A glutamine on a helix of the target, a PemK/MazF family toxin from a type II toxin-antitoxin system, sits in the middle of the binding site. Leucines, an isoleucine and a tyrosine surround it, and acidic residues lie toward both ends.

Target sequence: MYEAQQGDLIWLNFTPSFGREMRGKHPALVVSSNAYNRKTNYIIVCPITSGGNDFSGYIPLHGYKIHGRVNATQIHSFDTDRMVSKEFIDRLRGEDFLLVKQILDYSLEIDF

Starting binder, an 83-residue minibinder: ESLEEEFERDLRELMEKFPGARDEIREFFDAVMREDLSLEEVGRRRDELFKKVKGRLTPDEMIQLIQDVHEAYRLWERVKAAQ

That glutamine is target Gln102, and the binder faces it with helices 3 and 4. All structures and shifts in binding described here come from computation, not measurement. Each candidate changes binder residues in the baseline, the best design so far, and is compared with it.

## Candidate 1: positions 63 and 77

The changes are Ile63 to Glu and Glu77 to Asp, both on helix 4. Ile63 rests against target Ser56, Ile103 and Tyr106, while Glu77 lies near the like-charged target Glu95.

For binding to the target, the pair is predicted to be detrimental, and it is dropped. No reliable bound arrangement emerges. One plausible cause is the cost of burying a carboxylate in a largely nonpolar patch.

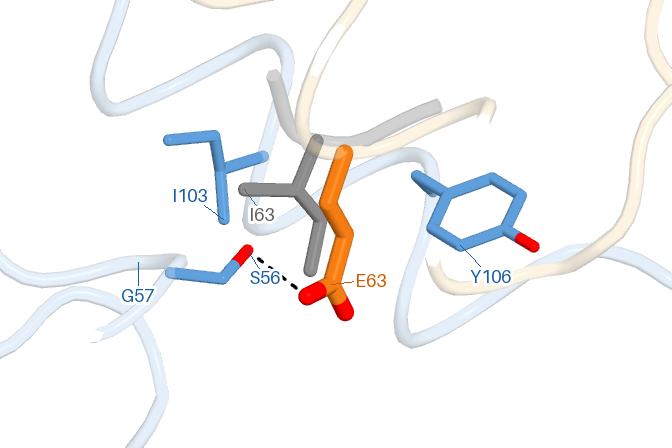
Ile63 to Glu beside target Ser56, Ile103 and Tyr106, with the old side chain gray, the new one orange and target residues blue. Dashes in these pictures mark polar contacts in a single prediction; a bond that most other predictions lack is treated as absent in the text.

## Candidate 2: positions 46 and 74

Arg46 to Phe, on helix 3, comes with Arg74 to Lys, on helix 4. Arg46 hydrogen-bonds to target Gln102. Arg74 forms a salt bridge with target Asp96 but lies near target Arg93.

With these changes, predicted binding improves, and both enter the baseline. Phe46 lies against target Leu98 and Gln102, while Lys74 keeps the salt bridge and touches target Glu95. Added nonpolar contact or reduced repulsion from Arg93 may outweigh the loss of hydrogen bonds to Gln102 from binder positions 43 and 46.

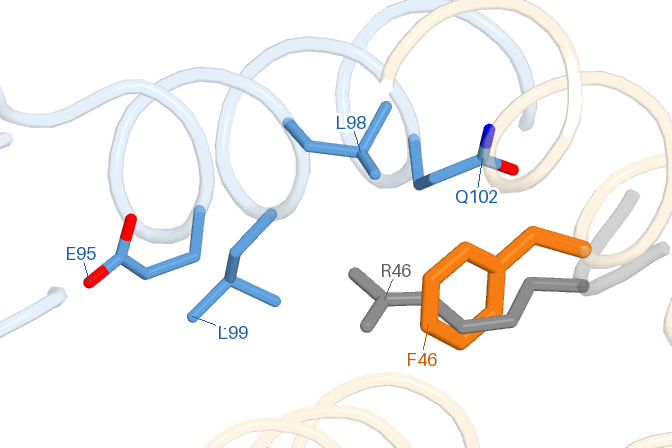
Arg46 to Phe, with target Glu95, Leu98, Leu99 and Gln102.

## Candidate 3: positions 62 and 70

Helix 4 takes Met62 to Phe and His70 to Val. Met62 touches target Tyr106, and His70 spans target Leu98 and Leu99.

Against the target, this form is predicted to perform worse than the baseline. Phe62 still meets Tyr106, though binder Ile66 no longer does, and Val70 reaches only Leu99. Valine may be too short, or the new ring may disturb its neighbours.

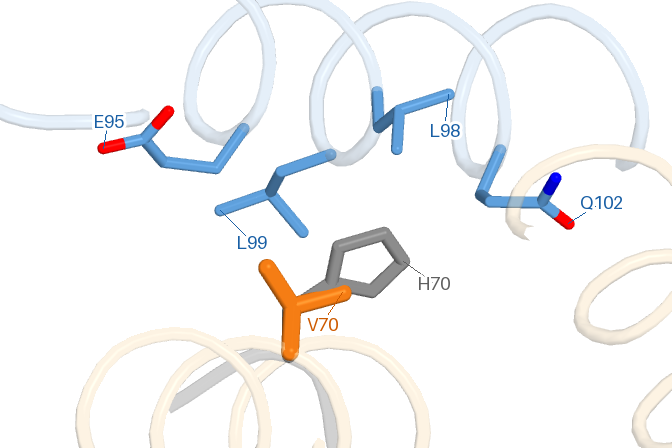
His70 to Val, with target Glu95, Leu98, Leu99 and Gln102.

## Candidate 4: positions 43 and 50

Helix 3 takes Gly43 to Met and Phe50 to Asp. Gly43 grazes target Leu98 and Gln102, and Phe50 leans on Gln102.

Computed affinity for the target worsens, so the baseline stands. The binder cannot be placed with confidence. Methionine may crowd a close approach, and aspartate would be a poor substitute for a broad aromatic surface.

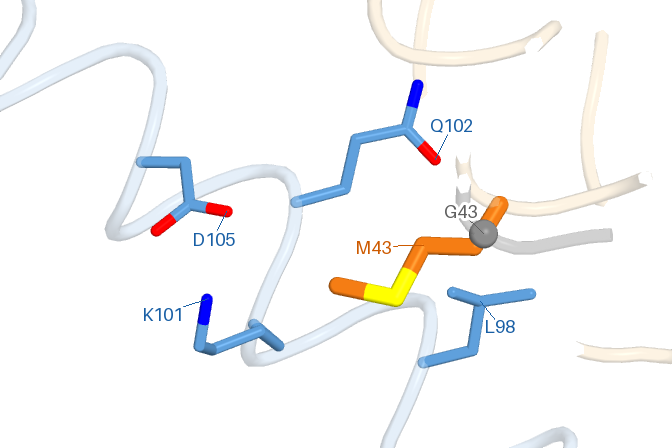
Gly43 to Met, with target Leu98, Lys101, Gln102 and Asp105.

## Candidate 5: positions 39 and 50

Also on helix 3 are Leu39 to Glu and Phe50 to Val. Leu39 sits against target Gly94, and Phe50 against target Gln102.

Assessed for binding to the target, the variant is predicted to bind far less strongly than the baseline. There is no dependable pose to inspect. Glu39 would probably bring negative charge near target Glu95, while valine would cover less of Gln102.

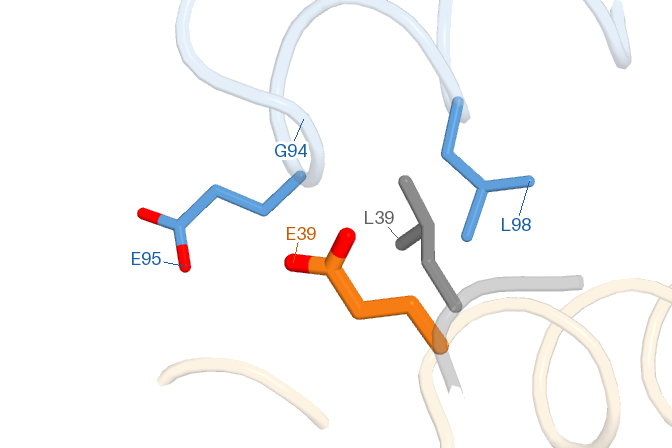
Leu39 to Glu, with target Gly94, Glu95 and Leu98.

## Candidate 6: positions 46 and 77

Phe46 to Arg restores a starting residue, alongside Glu77 to Arg. Phe46 contacts target Leu98 and Gln102, whereas Glu77 has no lasting partner in this baseline.

As far as predicted binding goes, the pair is beneficial, and both changes are carried forward. Arg46 keeps those contacts and hydrogen-bonds to Gln102, as the backbone of binder Gly43 does once more. Arg77 forms a salt bridge with target Glu95. Charge reversal plausibly suits this acidic edge, although its share of the gain is unknown.

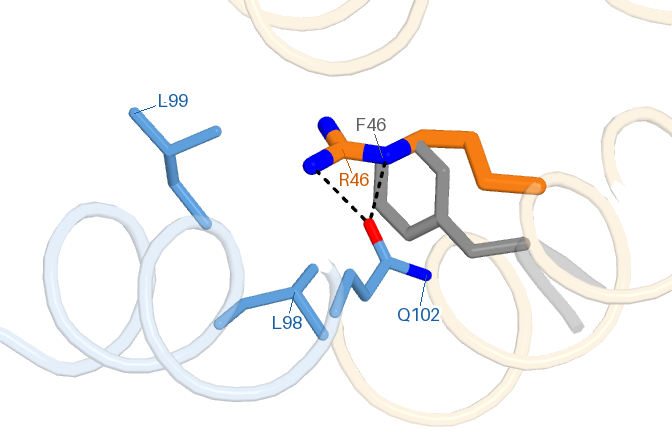
Phe46 to Arg, with target Leu98, Leu99 and Gln102.

## Candidate 7: positions 39 and 46

Leu39 to Ala is paired with Arg46 to Gln. Leu39 now covers target Gly94, Glu95 and Leu98, while Arg46 touches Leu98 and bonds to target Gln102.

With these changes, modelled binding weakens sharply. Gln46 keeps the hydrogen bond but leaves Leu98, which Ala39 only brushes. Shortening both side chains probably leaves that target leucine poorly covered.

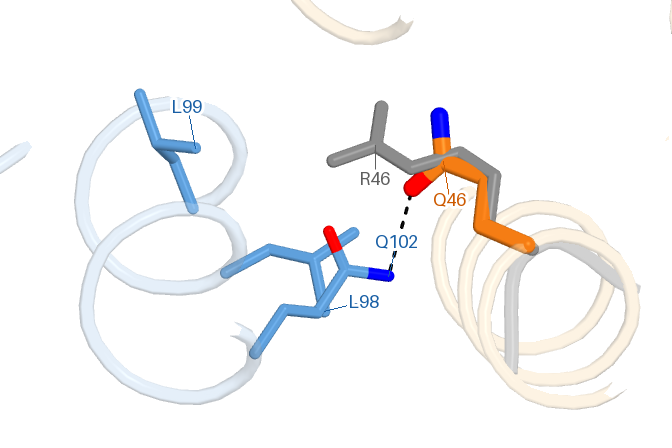
Arg46 to Gln, with target Leu98, Leu99 and Gln102.

## Candidate 8: positions 46, 54 and 67

Arg46 to Gln now joins Lys54 to Arg, on helix 3, and Gln67 to Tyr, on helix 4. Arg46 meets target Leu98 and Gln102, and Lys54 pairs with target Glu109. Gln67 bonds to the backbone of target Ser56 and touches target Ile103.

This form is predicted to perform about on a par with the baseline, and is not adopted. Arg54 bridges to target Glu109 and Asp111. Tyr67 bonds to the backbone of target Tyr58 and lies against target Ile59, Leu99 and Ile103. Gln46 makes only glancing contact, so gains and losses may cancel.

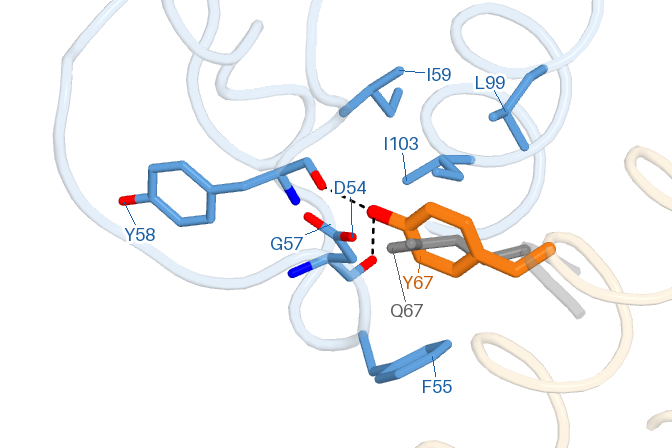
Gln67 to Tyr, with target residues including Tyr58, Ile59, Leu99 and Ile103.

## Candidate 9: positions 10, 28 and 33

The changes are Asp10 to Asn on helix 1, and Phe28 to Val and Met33 to Arg on helix 2. None of the old residues consistently touches the target.

Computed affinity improves, and all three join the baseline. The new residues make no lasting target contact either. Elsewhere, binder His70 gains a hydrogen bond to the backbone of target Glu95, and Gln67 leaves target Ile103. The contacts do not readily explain the gain, which may be indirect.

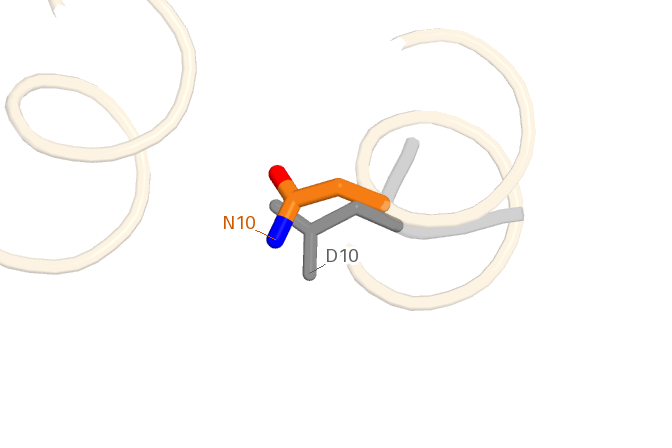
Asp10 to Asn, with no target residue near enough to draw.

## Candidate 10: positions 39 and 60

Leu39 to Lys accompanies Asp60 to Glu. Leu39 covers target Gly94, Glu95 and Leu98, while Asp60, on helix 4, skims target Ser56.

When binding to the target is assessed, this variant is expected to bind far less strongly than the baseline. Lys39 finds no stable partner despite the nearby Glu95, and Glu60 only skims target Phe55 and Ser56. Binder Pro59 also leaves target Tyr106. Losing leucine's nonpolar contact is a likely contributor.

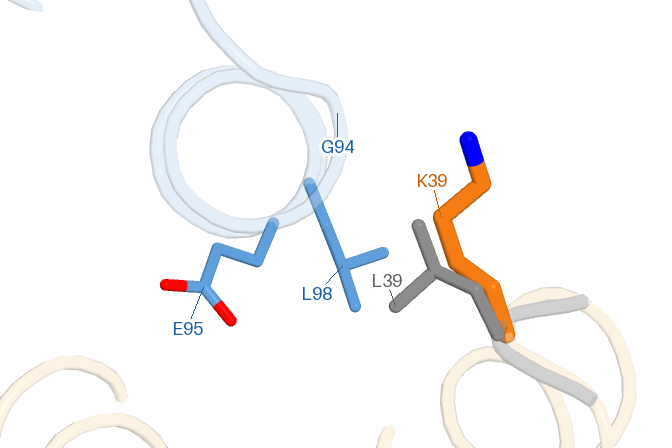
Leu39 to Lys, with target Gly94, Glu95 and Leu98.

## Candidate 11: position 46

Arg46 to Met is made alone. The arginine lies along target Leu98 and Gln102, hydrogen-bonding to the latter.

For target binding, the change is predicted to be beneficial, and it is kept. Met46 rests on Gln102. Binder His70 gives up target Glu95, touches Leu98 and now hydrogen-bonds to Gln102. A flexible, uncharged side chain may cover the glutamine while letting histidine serve as its polar partner.

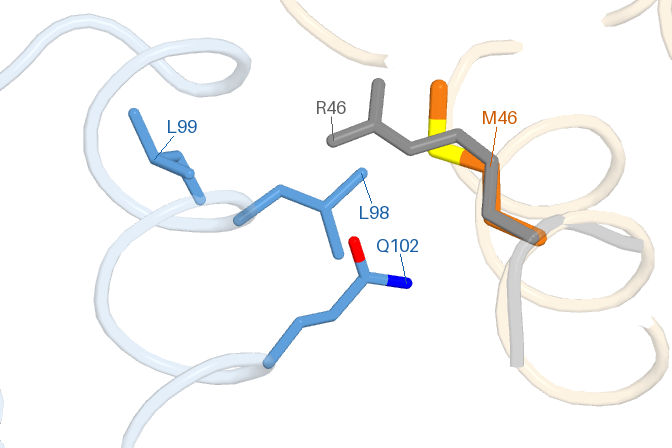
Arg46 to Met, with target Leu98, Leu99 and Gln102.

## Candidate 12: positions 47, 63 and 77

This candidate combines Asp47 to Leu, Ile63 to Val and Arg77 to Pro. Asp47, on helix 3, bonds to target Gln102 near the like-charged target Asp105. Ile63 touches target Ser56 and Tyr106, and Arg77 now only grazes target Glu95.

Against the target, the modelled form performs worse than the baseline. Val63 keeps its position's contacts and adds target Ile103, but Leu47 hardly reaches the target and Pro77 has no steady partner. Binder Met46 and Phe50 both leave Gln102. The lost hydrogen bond may matter, and proline may distort helix 4.

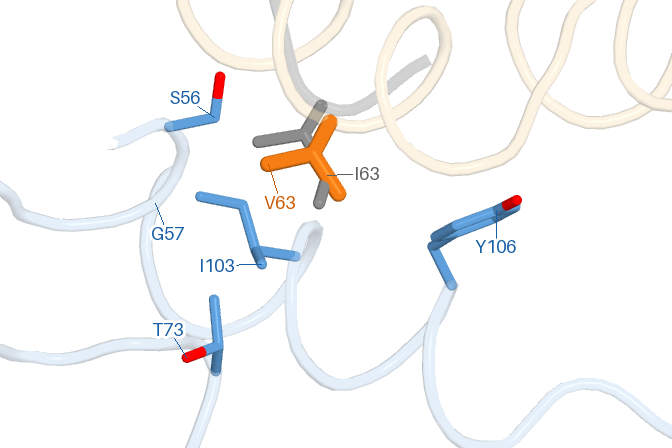
Ile63 to Val, with target residues including Ser56, Ile103 and Tyr106.

## Candidate 13: position 67

The only change is Gln67 to Phe. Gln67 bonds to the backbone of target Ser56 and touches target Ile59.

Predicted affinity worsens. Phe67 reaches target Ile59, Leu99 and Ile103, as tyrosine does in candidate 8, but its side chain cannot hydrogen-bond to the backbone. Glutamine and tyrosine both can, which suggests that extra nonpolar contact does not replace that polar link.

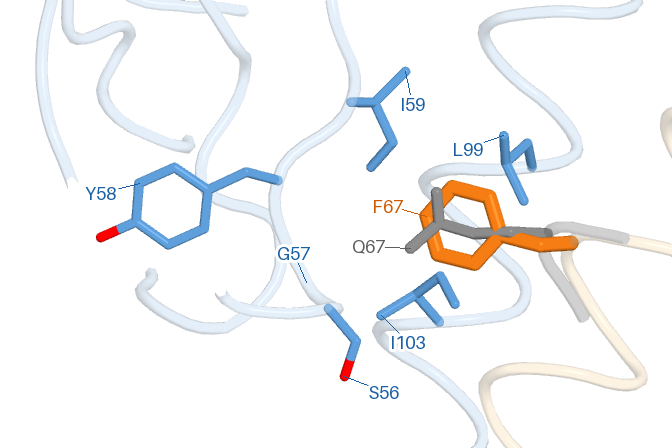
Gln67 to Phe, with target residues including Ser56, Ile59, Leu99 and Ile103.

## Candidate 14: positions 39, 47 and 77

Leu39 to Ser comes with Asp47 to Glu and Arg77 to His. Leu39 covers target Gly94, Glu95 and Leu98, Asp47 bonds to target Gln102, and Arg77 brushes Glu95.

Assessed against the target, the variant is predicted to bind less strongly than the baseline. Ser39 and His77 hold no steady contact. Glu47 lacks the hydrogen bond yet remains near target Asp105, and binder Met46 slips off Gln102. Any of these losses could contribute.

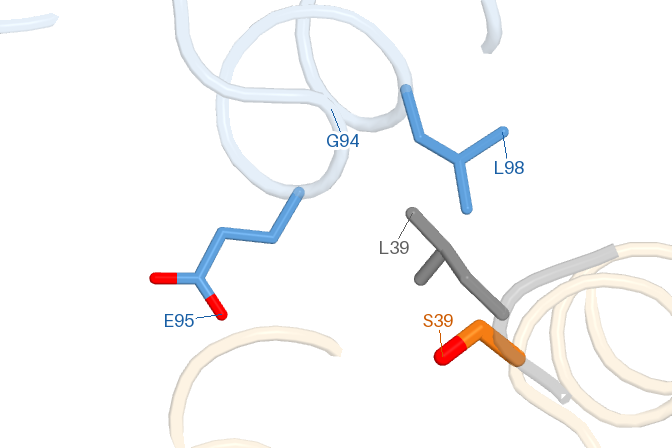
Leu39 to Ser, with target Gly94, Glu95 and Leu98.

## Candidate 15: positions 43 and 64

Gly43 to Ser is paired with Gln64 to Arg. Gly43 bonds through its backbone to target Gln102, and Gln64, on helix 4, just reaches target Ser56.

With this pair, computed binding weakens greatly. Ser43 keeps the backbone bond and adds contact with target Leu98, while Arg64 stays peripheral. Binder Leu39 loses target Glu95, and Lys74 gains it. A side chain at 43 may shift the helix, though such modest differences do not explain the size of the drop.

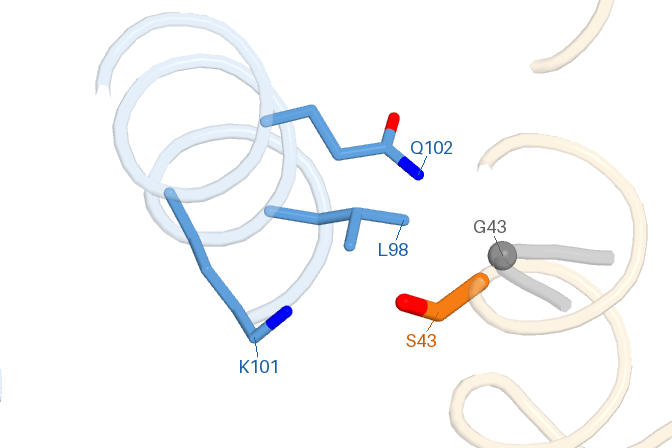
Gly43 to Ser, with target Leu98, Lys101 and Gln102.

## Candidate 16: position 43

Gly43 to Tyr is made alone, at the residue whose backbone bonds to target Gln102.

As far as binding goes, the change is predicted to be detrimental. Tyr43 keeps that bond, touches target Leu98, Lys101 and Gln102, and hydrogen-bonds to target Lys101 and Asp105. However, binder Asp47 and Ile66 lose their contacts with Gln102, and Leu39 loses target Glu95. The added bulk seems to make its own contacts at its neighbours' expense.

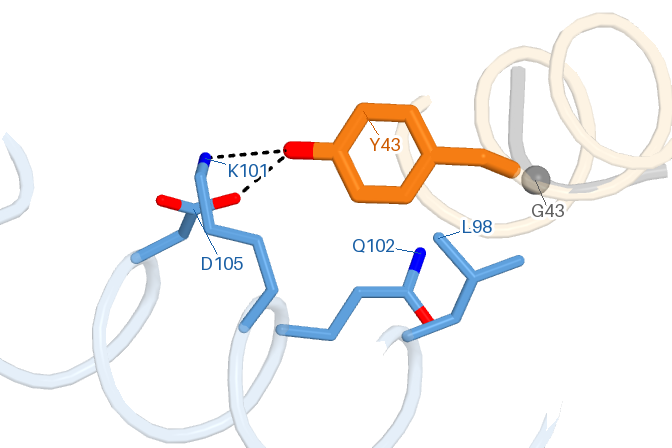
Gly43 to Tyr, with target Leu98, Lys101, Gln102 and Asp105.

## Candidate 17: positions 46 and 70

Met46 to Arg is combined with His70 to Ile. Met46 rests on target Gln102, while His70 bonds to it and covers target Leu98 and Leu99.

With both changes, predicted binding weakens sharply, and no trustworthy pose results. The first reverses the favorable change of candidate 11. The second removes a ring that offers both contact surface and hydrogen bonding, which probably adds to the cost.

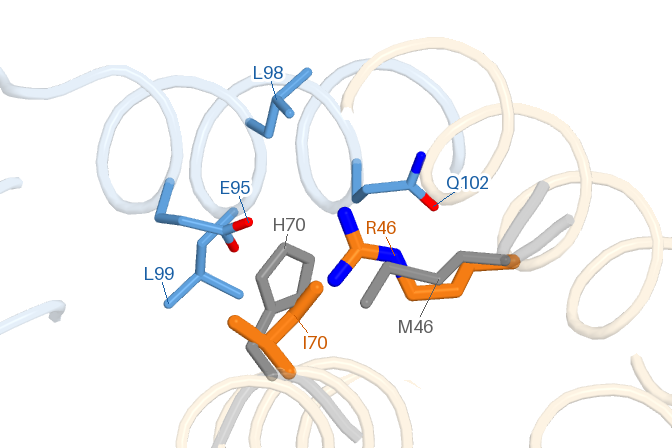
His70 to Ile and Met46 to Arg, with target Glu95, Leu98, Leu99 and Gln102.

## The resulting design

The best design is candidate 11, predicted to bind far better than the start and with a confidently modelled interface. It carries Asp10 to Asn, Phe28 to Val, Met33 to Arg, Arg46 to Met, Arg74 to Lys and Glu77 to Arg.

Final sequence: ESLEEEFERNLRELMEKFPGARDEIREVFDAVRREDLSLEEVGRRMDELFKKVKGRLTPDEMIQLIQDVHEAYKLWRRVKAAQ

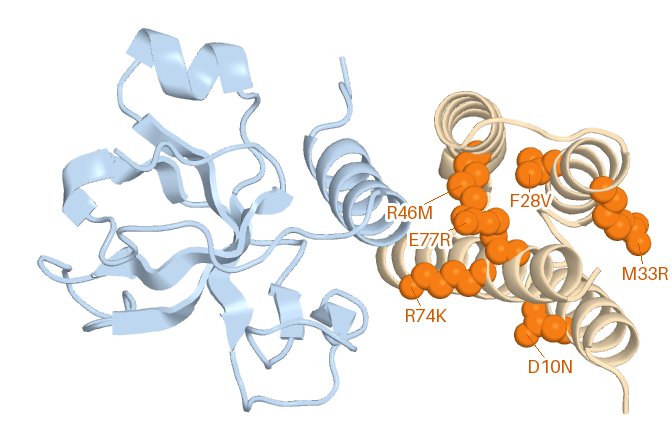
The whole final complex, with the target pale blue, the binder pale orange and side chains that differ from the start as orange spheres.

The predictions favor a binder that closely surrounds target Gln102. The Gly43 backbone, Asp47 and His70 supply hydrogen bonds, while Met46, Phe50 and Ile66 supply nonpolar cover. Methionine over arginine at 46 is the only gain traced to a single change.

Around that centre, they favor nonpolar side chains: Leu39 against target Gly94, Glu95 and Leu98, and Pro59, Met62, Ile63 and Ile66 around target Tyr106. The rings of binder His70 and Tyr73 cover the target's leucines and Glu95 respectively, and position 67 appears to need a side chain that can bond to the target backbone. Positive charge suits the acidic ends, with Lys54 at target Glu109 and Lys74 at target Asp96, although Arg77 ends with only marginal contact.

The predictions argue against tyrosine at 43 and phenylalanine at 67, each tested alone. With less certainty, because the changes come in groups, they also discourage other side chains at 43, small or charged residues at 39, aliphatic residues at 70, an acid at 63, and replacing Asp47 or Phe50.